# Reading an antibody interface on a HicB antitoxin

A histidine on one of the target's strands lies at the heart of this site, where the binder meets it with both side chains and backbone. The target is a HicB family antitoxin from Acinetobacter, and the binder is an antibody Fv.

Target sequence: MIKENLIYPVLKEVDQGMINLHSEDFNITVHVFDEDIIKGISEIKKSIILKMMELSKNNEIIPLPNFKDIKNKEMIYLEINSDFIKANTERVNMTIPKNLLALIDEIGLNRSNYVSNLIWQDIFKKISK

Starting design: VH: EVQLVQSGAEVKKPGESLKISCKGSGYDYIYDMFGWVRQMPGKGLEWMGIIDLYFGDKRYSPSFQGQVTISADKSISTAYLQWSSLKASDTAMYYCARLSHKPGSAGALDYWGQGTLVTVSS VL: QSVLTQPPSVSGAPGQRVTISCTGSSSNIGKSKYVHWYQQLPGTAPKLLIYGKGNRPSGVPDRFSGSKSGTSASLAITGLQSEDEADYYCQSVDGSNFILVFGGGTKLTVL

Predicted complex (target, then binder):
Amino acid sequence: MIKENLIYPVLKEVDQGMINLHSEDFNITVHVFDEDIIKGISEIKKSIILKMMELSKNNEIIPLPNFKDIKNKEMIYLEINSDFIKANTERVNMTIPKNLLALIDEIGLNRSNYVSNLIWQDIFKKISK
Amino acid sequence: EVQLVQSGAEVKKPGESLKISCKGSGYDYIYDMFGWVRQMPGKGLEWMGIIDLYFGDKRYSPSFQGQVTISADKSISTAYLQWSSLKASDTAMYYCARLSHKPGSAGALDYWGQGTLVTVSS
Amino acid sequence: QSVLTQPPSVSGAPGQRVTISCTGSSSNIGKSKYVHWYQQLPGTAPKLLIYGKGNRPSGVPDRFSGSKSGTSASLAITGLQSEDEADYYCQSVDGSNFILVFGGGTKLTVL
């Protein structure tokens, strides 16, 4: 499987220490103060990842990076690893207690689907902190 | 549609505490910054301060530093403005407003709450 | 009290053009990229009217326009209508520890 990192342009607009970081591709804006630019970059990156996860969960198209209309603008470029969203399913070998597997079966759920949903919930919580 | 809904009007006496709220809804963005603006009777708009709803980072206008407390509860998309001890001079309309997400709009307040009238009298 | 200076009132007849000035300083309008304008109709919350370098939000007629030069800004209203009777505020960023600053407001009277 070929890993692909996407690079998204983000418009940086500064007015007297107020910074606006805007992703046109996702229609996301983060406001930060100039001393907090690193925090702002982290914030908009997290926002983009969360939006990508939401779109993926809803089977919606994730926007590809669009580099048009960047002329005469101050841009920053964010490398986003989206493999966790775009990866096809892979078979993995795991050892899980029999009693837990039996409980999943007893409530009528598919084992792989149940585990995948738990991974989704845990990752979403950690990114949304 | 984006909405900012503020808590209802308050009638208070000097020395009492008060906490008013502003709840945002109707948009997809994870991060918002809400500002508070005071309008005294018959007067103009005064910037009070701003808060990042998600991280709780806040800045106050020098005129309001130490006079009020701005806070947020991100789980319900709500910002708060509170006084520990109200004065008659705090009688005013208080608006919350959101920083605009549009390109070219740094510092603009694009959506406003309906206002909360606070009356402080003996 | 206001950092930005506006005339307290302006007036015009229907169909005329009026302008509302907004005078700041080198620490706000003089250094800022943007000046924003708000309309406050009687008994209502303010509404964003003009932002940035003269941009109009959706739903704002093109007879409203904004400009900025030096330490001053101007809101122009052409084809004046009775519904334009309102208070108008300019707003900028002042460059210390992040401060939004408003003008004192201008009451526009039609007729």

The heavy and light chains are each numbered sequentially, without an antibody numbering scheme. Every structure and binding outcome here is computed, not measured. Each variant is made from and compared with the baseline, the best design so far.

## The heavy loops and the target's strands

What would you expect heavy S100D+H101T to do to binding, if anything?

Prediction: Weaken it greatly. In the baseline, these CDR-H3 residues hydrogen-bond through their backbones to target His31 and Thr29, and heavy His101 also rests against that threonine. The variant has no reliable pose. The new side chains may disturb the loop's alignment with the strand, but neither edit can be singled out.

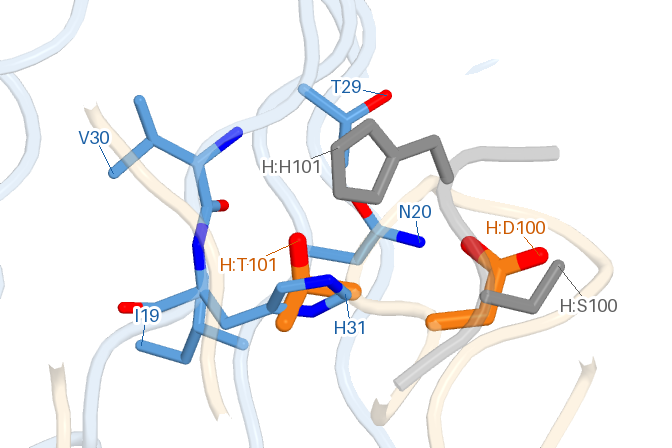
Heavy S100D+H101T is laid onto the baseline pose near target Thr29 and His31, with old side chains gray, new ones orange and target residues blue. In every panel, a dashed line is a polar contact in that particular model; the text counts only contacts that most of the models share.

Which word describes the effect of heavy Y31N+L99T on binding?

Prediction: Decline. Heavy Tyr31 lies against target Ser47, whereas asparagine touches target Val30 and bonds to the backbone of target His31. Heavy Thr99 replaces leucine's packing on that histidine with a hydrogen bond. The polar bonds may not repay the loss of two larger side chains.

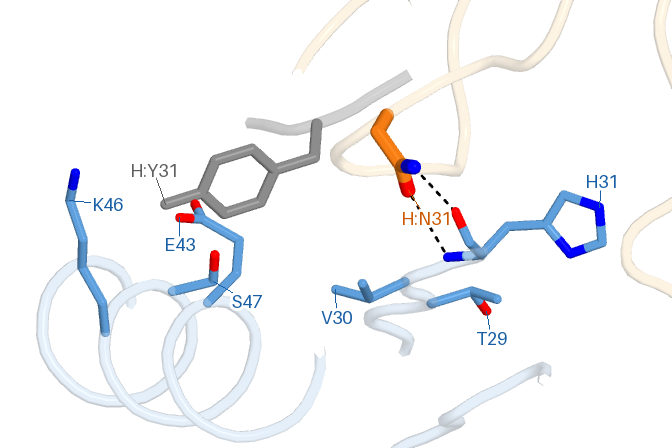
Heavy Y31N is shown with target Val30, His31 and Ser47.

Will the target be bound less tightly after heavy P103L?

Prediction: Yes, less tightly. Heavy Pro103 in CDR-H3 nestles against target Leu11 and His22, and with leucine the binder cannot be placed with confidence. Both residues are nonpolar, so proline's compact ring and constrained backbone probably matter.

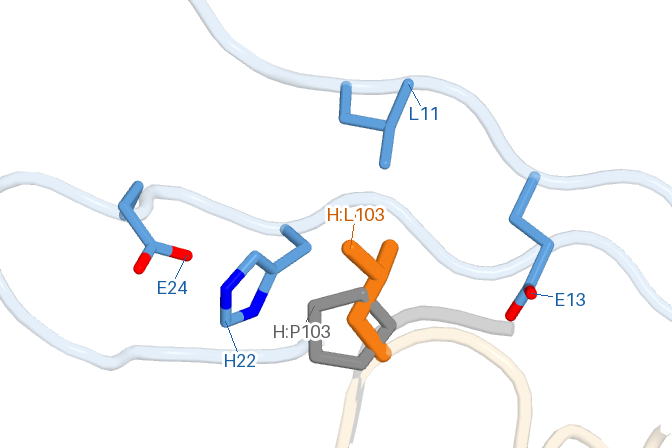
Heavy P103L is shown with target Leu11 and His22.

## The light loops and the charged flank

Would passing over light L100V mean missing a better binder?

Prediction: No, it binds about the same. Neither leucine nor valine at this CDR-L3 position keeps steady contact with the target. Contacts shift elsewhere with no evident net benefit, and leucine stays.

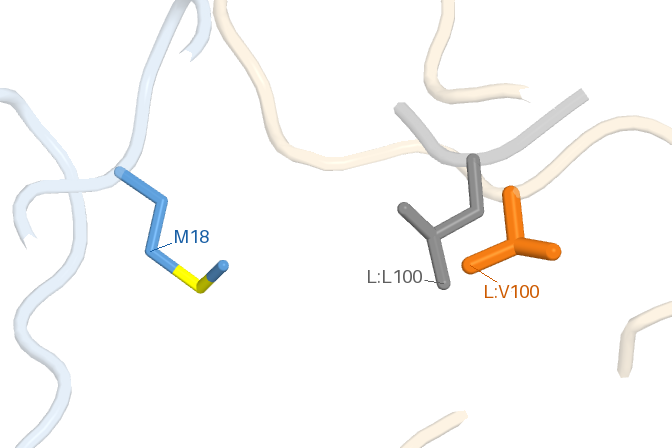
Light L100V is shown with target Met18.

Is heavy D57Q+R59N a gain, a loss or a wash?

Prediction: A large loss. In CDR-H2, heavy Asp57 forms a salt bridge with target Lys39, while heavy Arg59 forms one with target Glu35 and leans on target Phe33. The neutral amides leave the pose uncertain. Giving up the paired charges probably outweighs any relief of repulsion between heavy Asp57 and target Asp36.

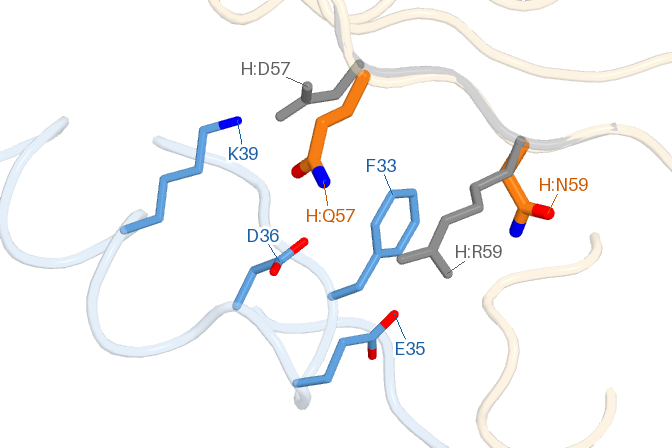
Heavy D57Q+R59N is laid onto the baseline pose beside target Phe33, Glu35, Asp36 and Lys39.

Suppose light S27N is introduced: what happens to binding?

Prediction: Probably little change. Serine and asparagine at this CDR-L1 position both bond to target Gln16 through their backbone, which may explain why the swap matters so little. The baseline is unchanged.

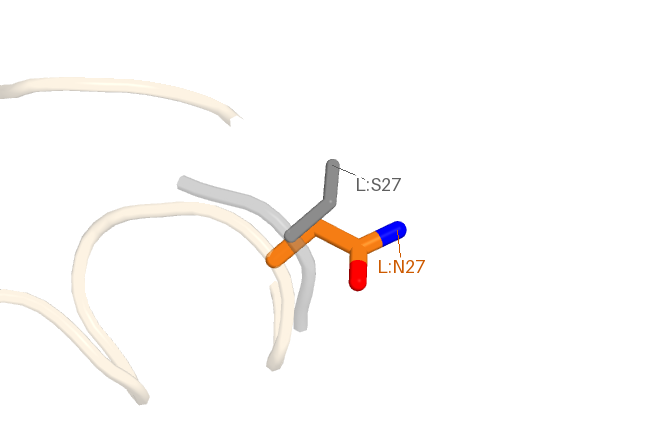
Light S27N is shown with no target residue close enough to draw.

## CDR-H3 and the surrounding loops

How would you expect heavy S100T+P103N to affect binding?

Prediction: It weakens sharply. Heavy Ser100, whose backbone bonds to target His31, acquires a branched side chain, and a polar amide replaces the ring against target Leu11 and His22. No dependable pose emerges. The result fits a need for proline, though threonine may contribute.

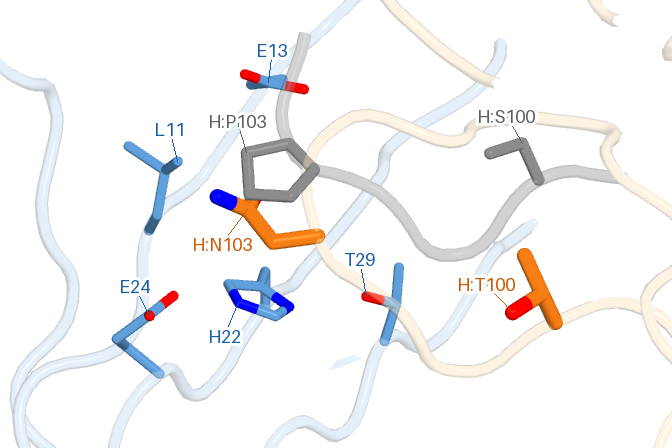
Heavy S100T+P103N is shown with target Leu11, His22 and Thr29.

What does heavy Y54F+S100E mean for binding?

Prediction: Decline, and a steep one. Heavy Tyr54 only grazes target Ser128, while heavy Ser100 holds target His31 through its backbone. The variant's contacts are uncertain. Suspicion falls on replacing the serine, a feature of other large predicted losses, but that change is never made alone.

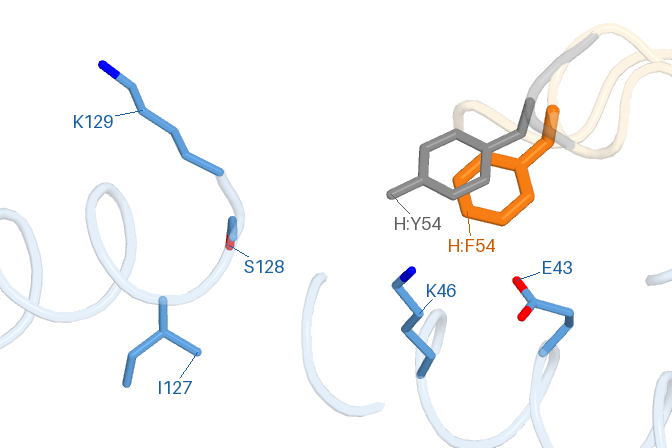
Heavy Y54F is shown with target Glu43, Lys46 and Ser128.

Does heavy I30G loosen the hold on the target?

Prediction: No, it is about equally tight. Glycine gives up the contact between heavy Ile30 and target Leu50, while neighboring heavy Tyr29 settles against target Lys51. The lost CDR-H1 contact may be minor or compensated, and the edit is not kept.

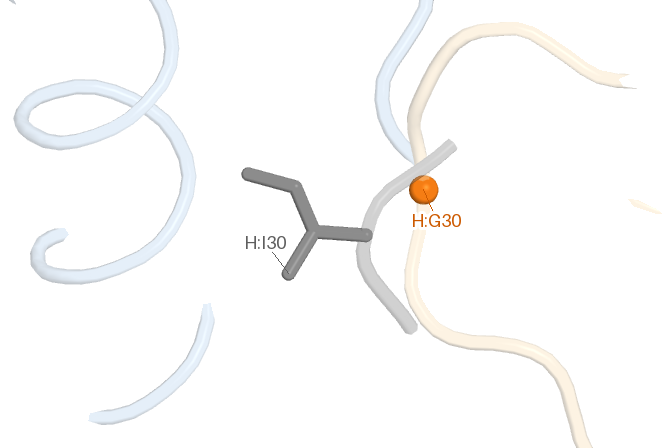
Heavy I30G is shown with the old binder laid onto the new pose and no target residue within drawing range.

Would dropping heavy P103N + light D94T mean missing a better binder?

Prediction: No, binding falls considerably. Light Asp94 only brushes target Gln16, whereas heavy Pro103 sits against target Leu11 and His22. The variant has no trustworthy pose. Losing proline is the likelier cause, although the light edit cannot be cleared.

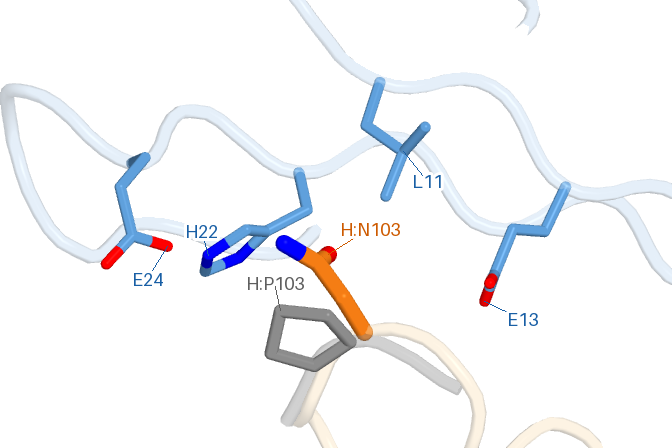
Heavy P103N is shown with target Leu11, Glu13 and His22.

## CDR-H2 and the target's helix

A quick check on heavy Y54H: gain, loss or wash?

Prediction: Gain. Where tyrosine skims target Ser128, histidine lies against target Glu43 and hydrogen-bonds to it. Its smaller ring, with a nitrogen able to donate that bond, seems to suit the carboxylate. This variant becomes the baseline.

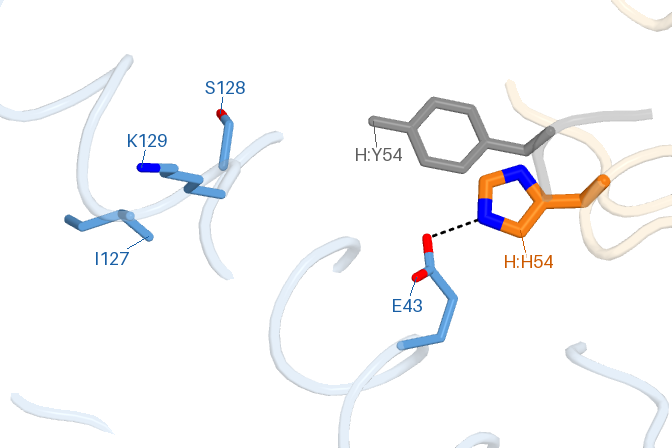
Heavy Y54H is shown with target Glu43 and Ser128.

If heavy F55Q+L99Y is introduced, what happens to binding?

Prediction: It probably weakens. Heavy Phe55 spans target Val32, Lys39 and Glu43, but glutamine reaches only the glutamate, adding a hydrogen bond. Heavy Tyr31 loses its hold on that glutamate, and heavy His54 its packing there. Heavy Tyr99 meets target His31 as leucine does, so the disturbed helix contacts are a plausible, unproven cause.

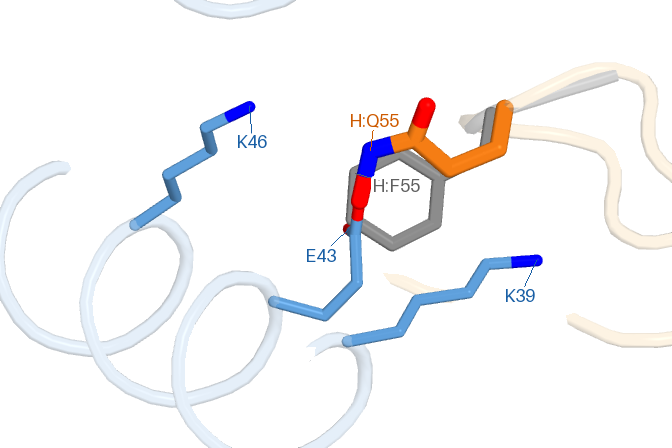
Heavy F55Q is shown near target Lys39 and Glu43, with the old binder laid onto the new pose.

What, if anything, should heavy F55Y do to binding strength?

Prediction: Reduce it. Tyrosine stays against target Lys39 and Glu43 and bonds to the latter, but leaves target Val32. Heavy His54 loses both its bond and its packing with target Glu43. A polar group at heavy position 55 may compete with the histidine for the same partner.

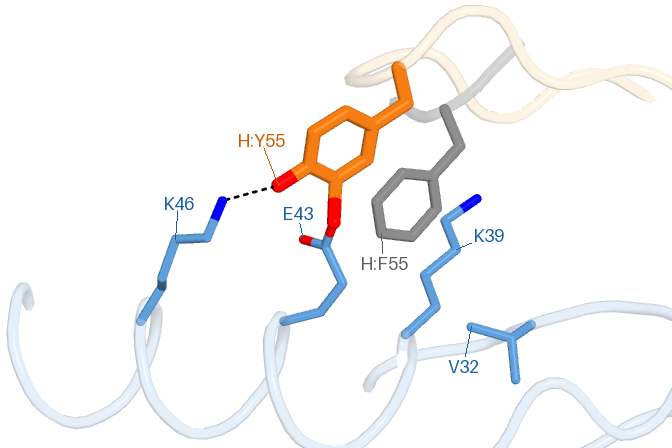
Heavy F55Y is shown with target Val32, Lys39 and Glu43.

## Around target Asp15 and Gln16

Which word sums up the effect of light G95Q+S96L on binding?

Prediction: Decline, by a wide margin. Light Gln95 keeps glycine's backbone bond to target Gln16, while light Leu96 loses serine's faint touch on target Gln16 and Gly17. The backbone-to-backbone bond between light Phe98 and target Gln16 also goes. Bulkier residues may reshape CDR-L3, though the contacts hardly explain so large a drop.

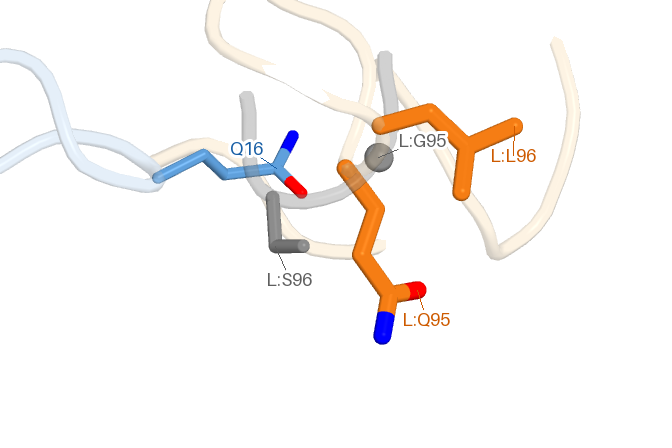
Light G95Q+S96L is shown with target Gln16.

Is the target held less tightly after heavy A106P+G107S?

Prediction: No, more tightly. Heavy Ala106 scarcely reaches target Asp15 and Asn20, and heavy Gly107 has no steady contact. Proline now presses on both target residues, and serine touches and hydrogen-bonds to the aspartate. Light Tyr34 trades its bond to target Glu13 for packing on target Asp15. A closer fit and a stiffer CDR-H3 may both help, and the edits enter the baseline together.

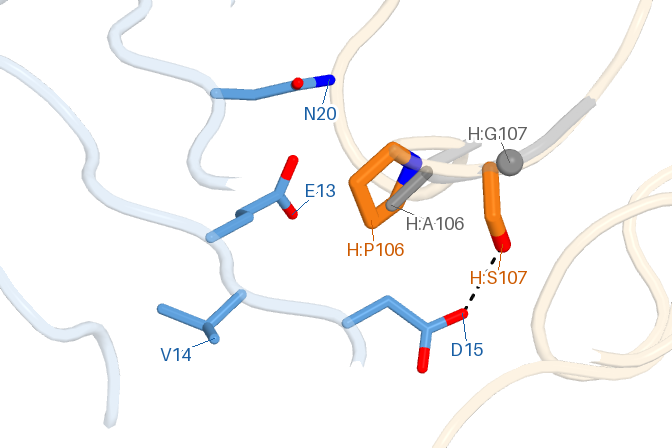
Heavy A106P+G107S is shown with target Asp15 and Asn20.

Would leaving out light Y34W mean overlooking a better binder?

Prediction: No, binding is much the same. Tyrosine rests on target Asp15, and tryptophan extends over target Glu13 and Val14 as well. The broader contact brings no predicted benefit, for reasons the contacts do not reveal, so tyrosine stays.

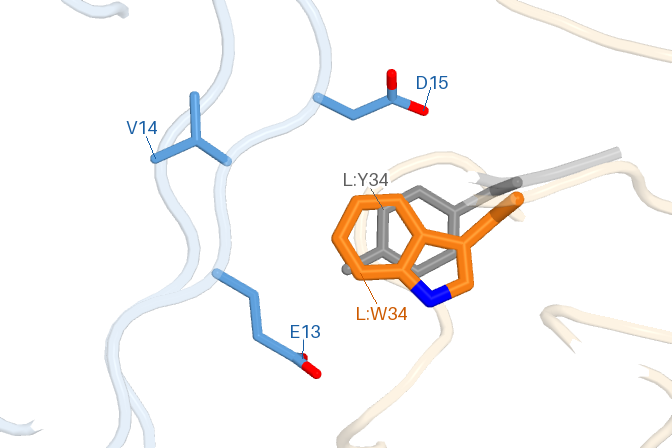
Light Y34W is shown with target Glu13, Val14 and Asp15.

## The whole interface

The best design carries heavy Y54H+A106P+G107S and is predicted to bind far better than the start.

Final design: VH: EVQLVQSGAEVKKPGESLKISCKGSGYDYIYDMFGWVRQMPGKGLEWMGIIDLHFGDKRYSPSFQGQVTISADKSISTAYLQWSSLKASDTAMYYCARLSHKPGSPSALDYWGQGTLVTVSS VL: QSVLTQPPSVSGAPGQRVTISCTGSSSNIGKSKYVHWYQQLPGTAPKLLIYGKGNRPSGVPDRFSGSKSGTSASLAITGLQSEDEADYYCQSVDGSNFILVFGGGTKLTVL

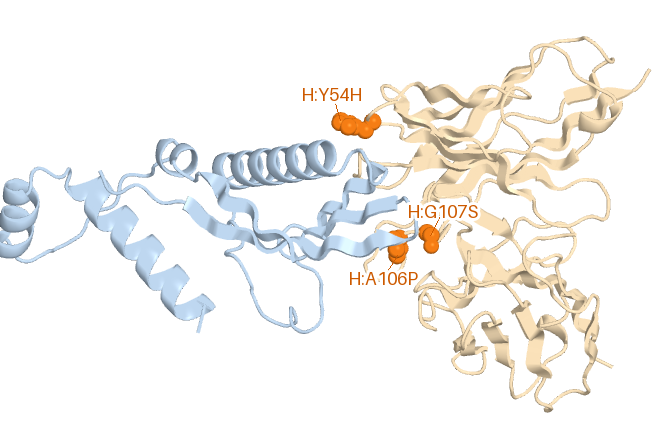
The final complex shows the target in pale blue and the binder in pale orange, with side chains that differ from the start as orange spheres.

At the target's helix, the predictions favor heavy His54 bonding to target Glu43, supported by aromatic heavy Tyr31 and nonpolar heavy Phe55. Beside it, they favor keeping heavy Asp57 and Arg59 as charge partners for target Lys39 and Glu35.

Along the strands, they favor a CDR-H3 with small Ser100, rigid Pro103 against target Leu11 and His22, and the heavy Pro106 and Ser107 pair at target Asp15. Near target Gln16, they prefer small residues at light positions 95 and 96.

Heavy position 30 and light positions 27, 34 and 100 tolerate the edits tried. The predictions argue against replacing heavy Pro103, adding a polar group at heavy position 55, neutralizing both CDR-H2 salt bridges, or crowding the parts of CDR-H3 and CDR-L3 that hold the target through their backbones.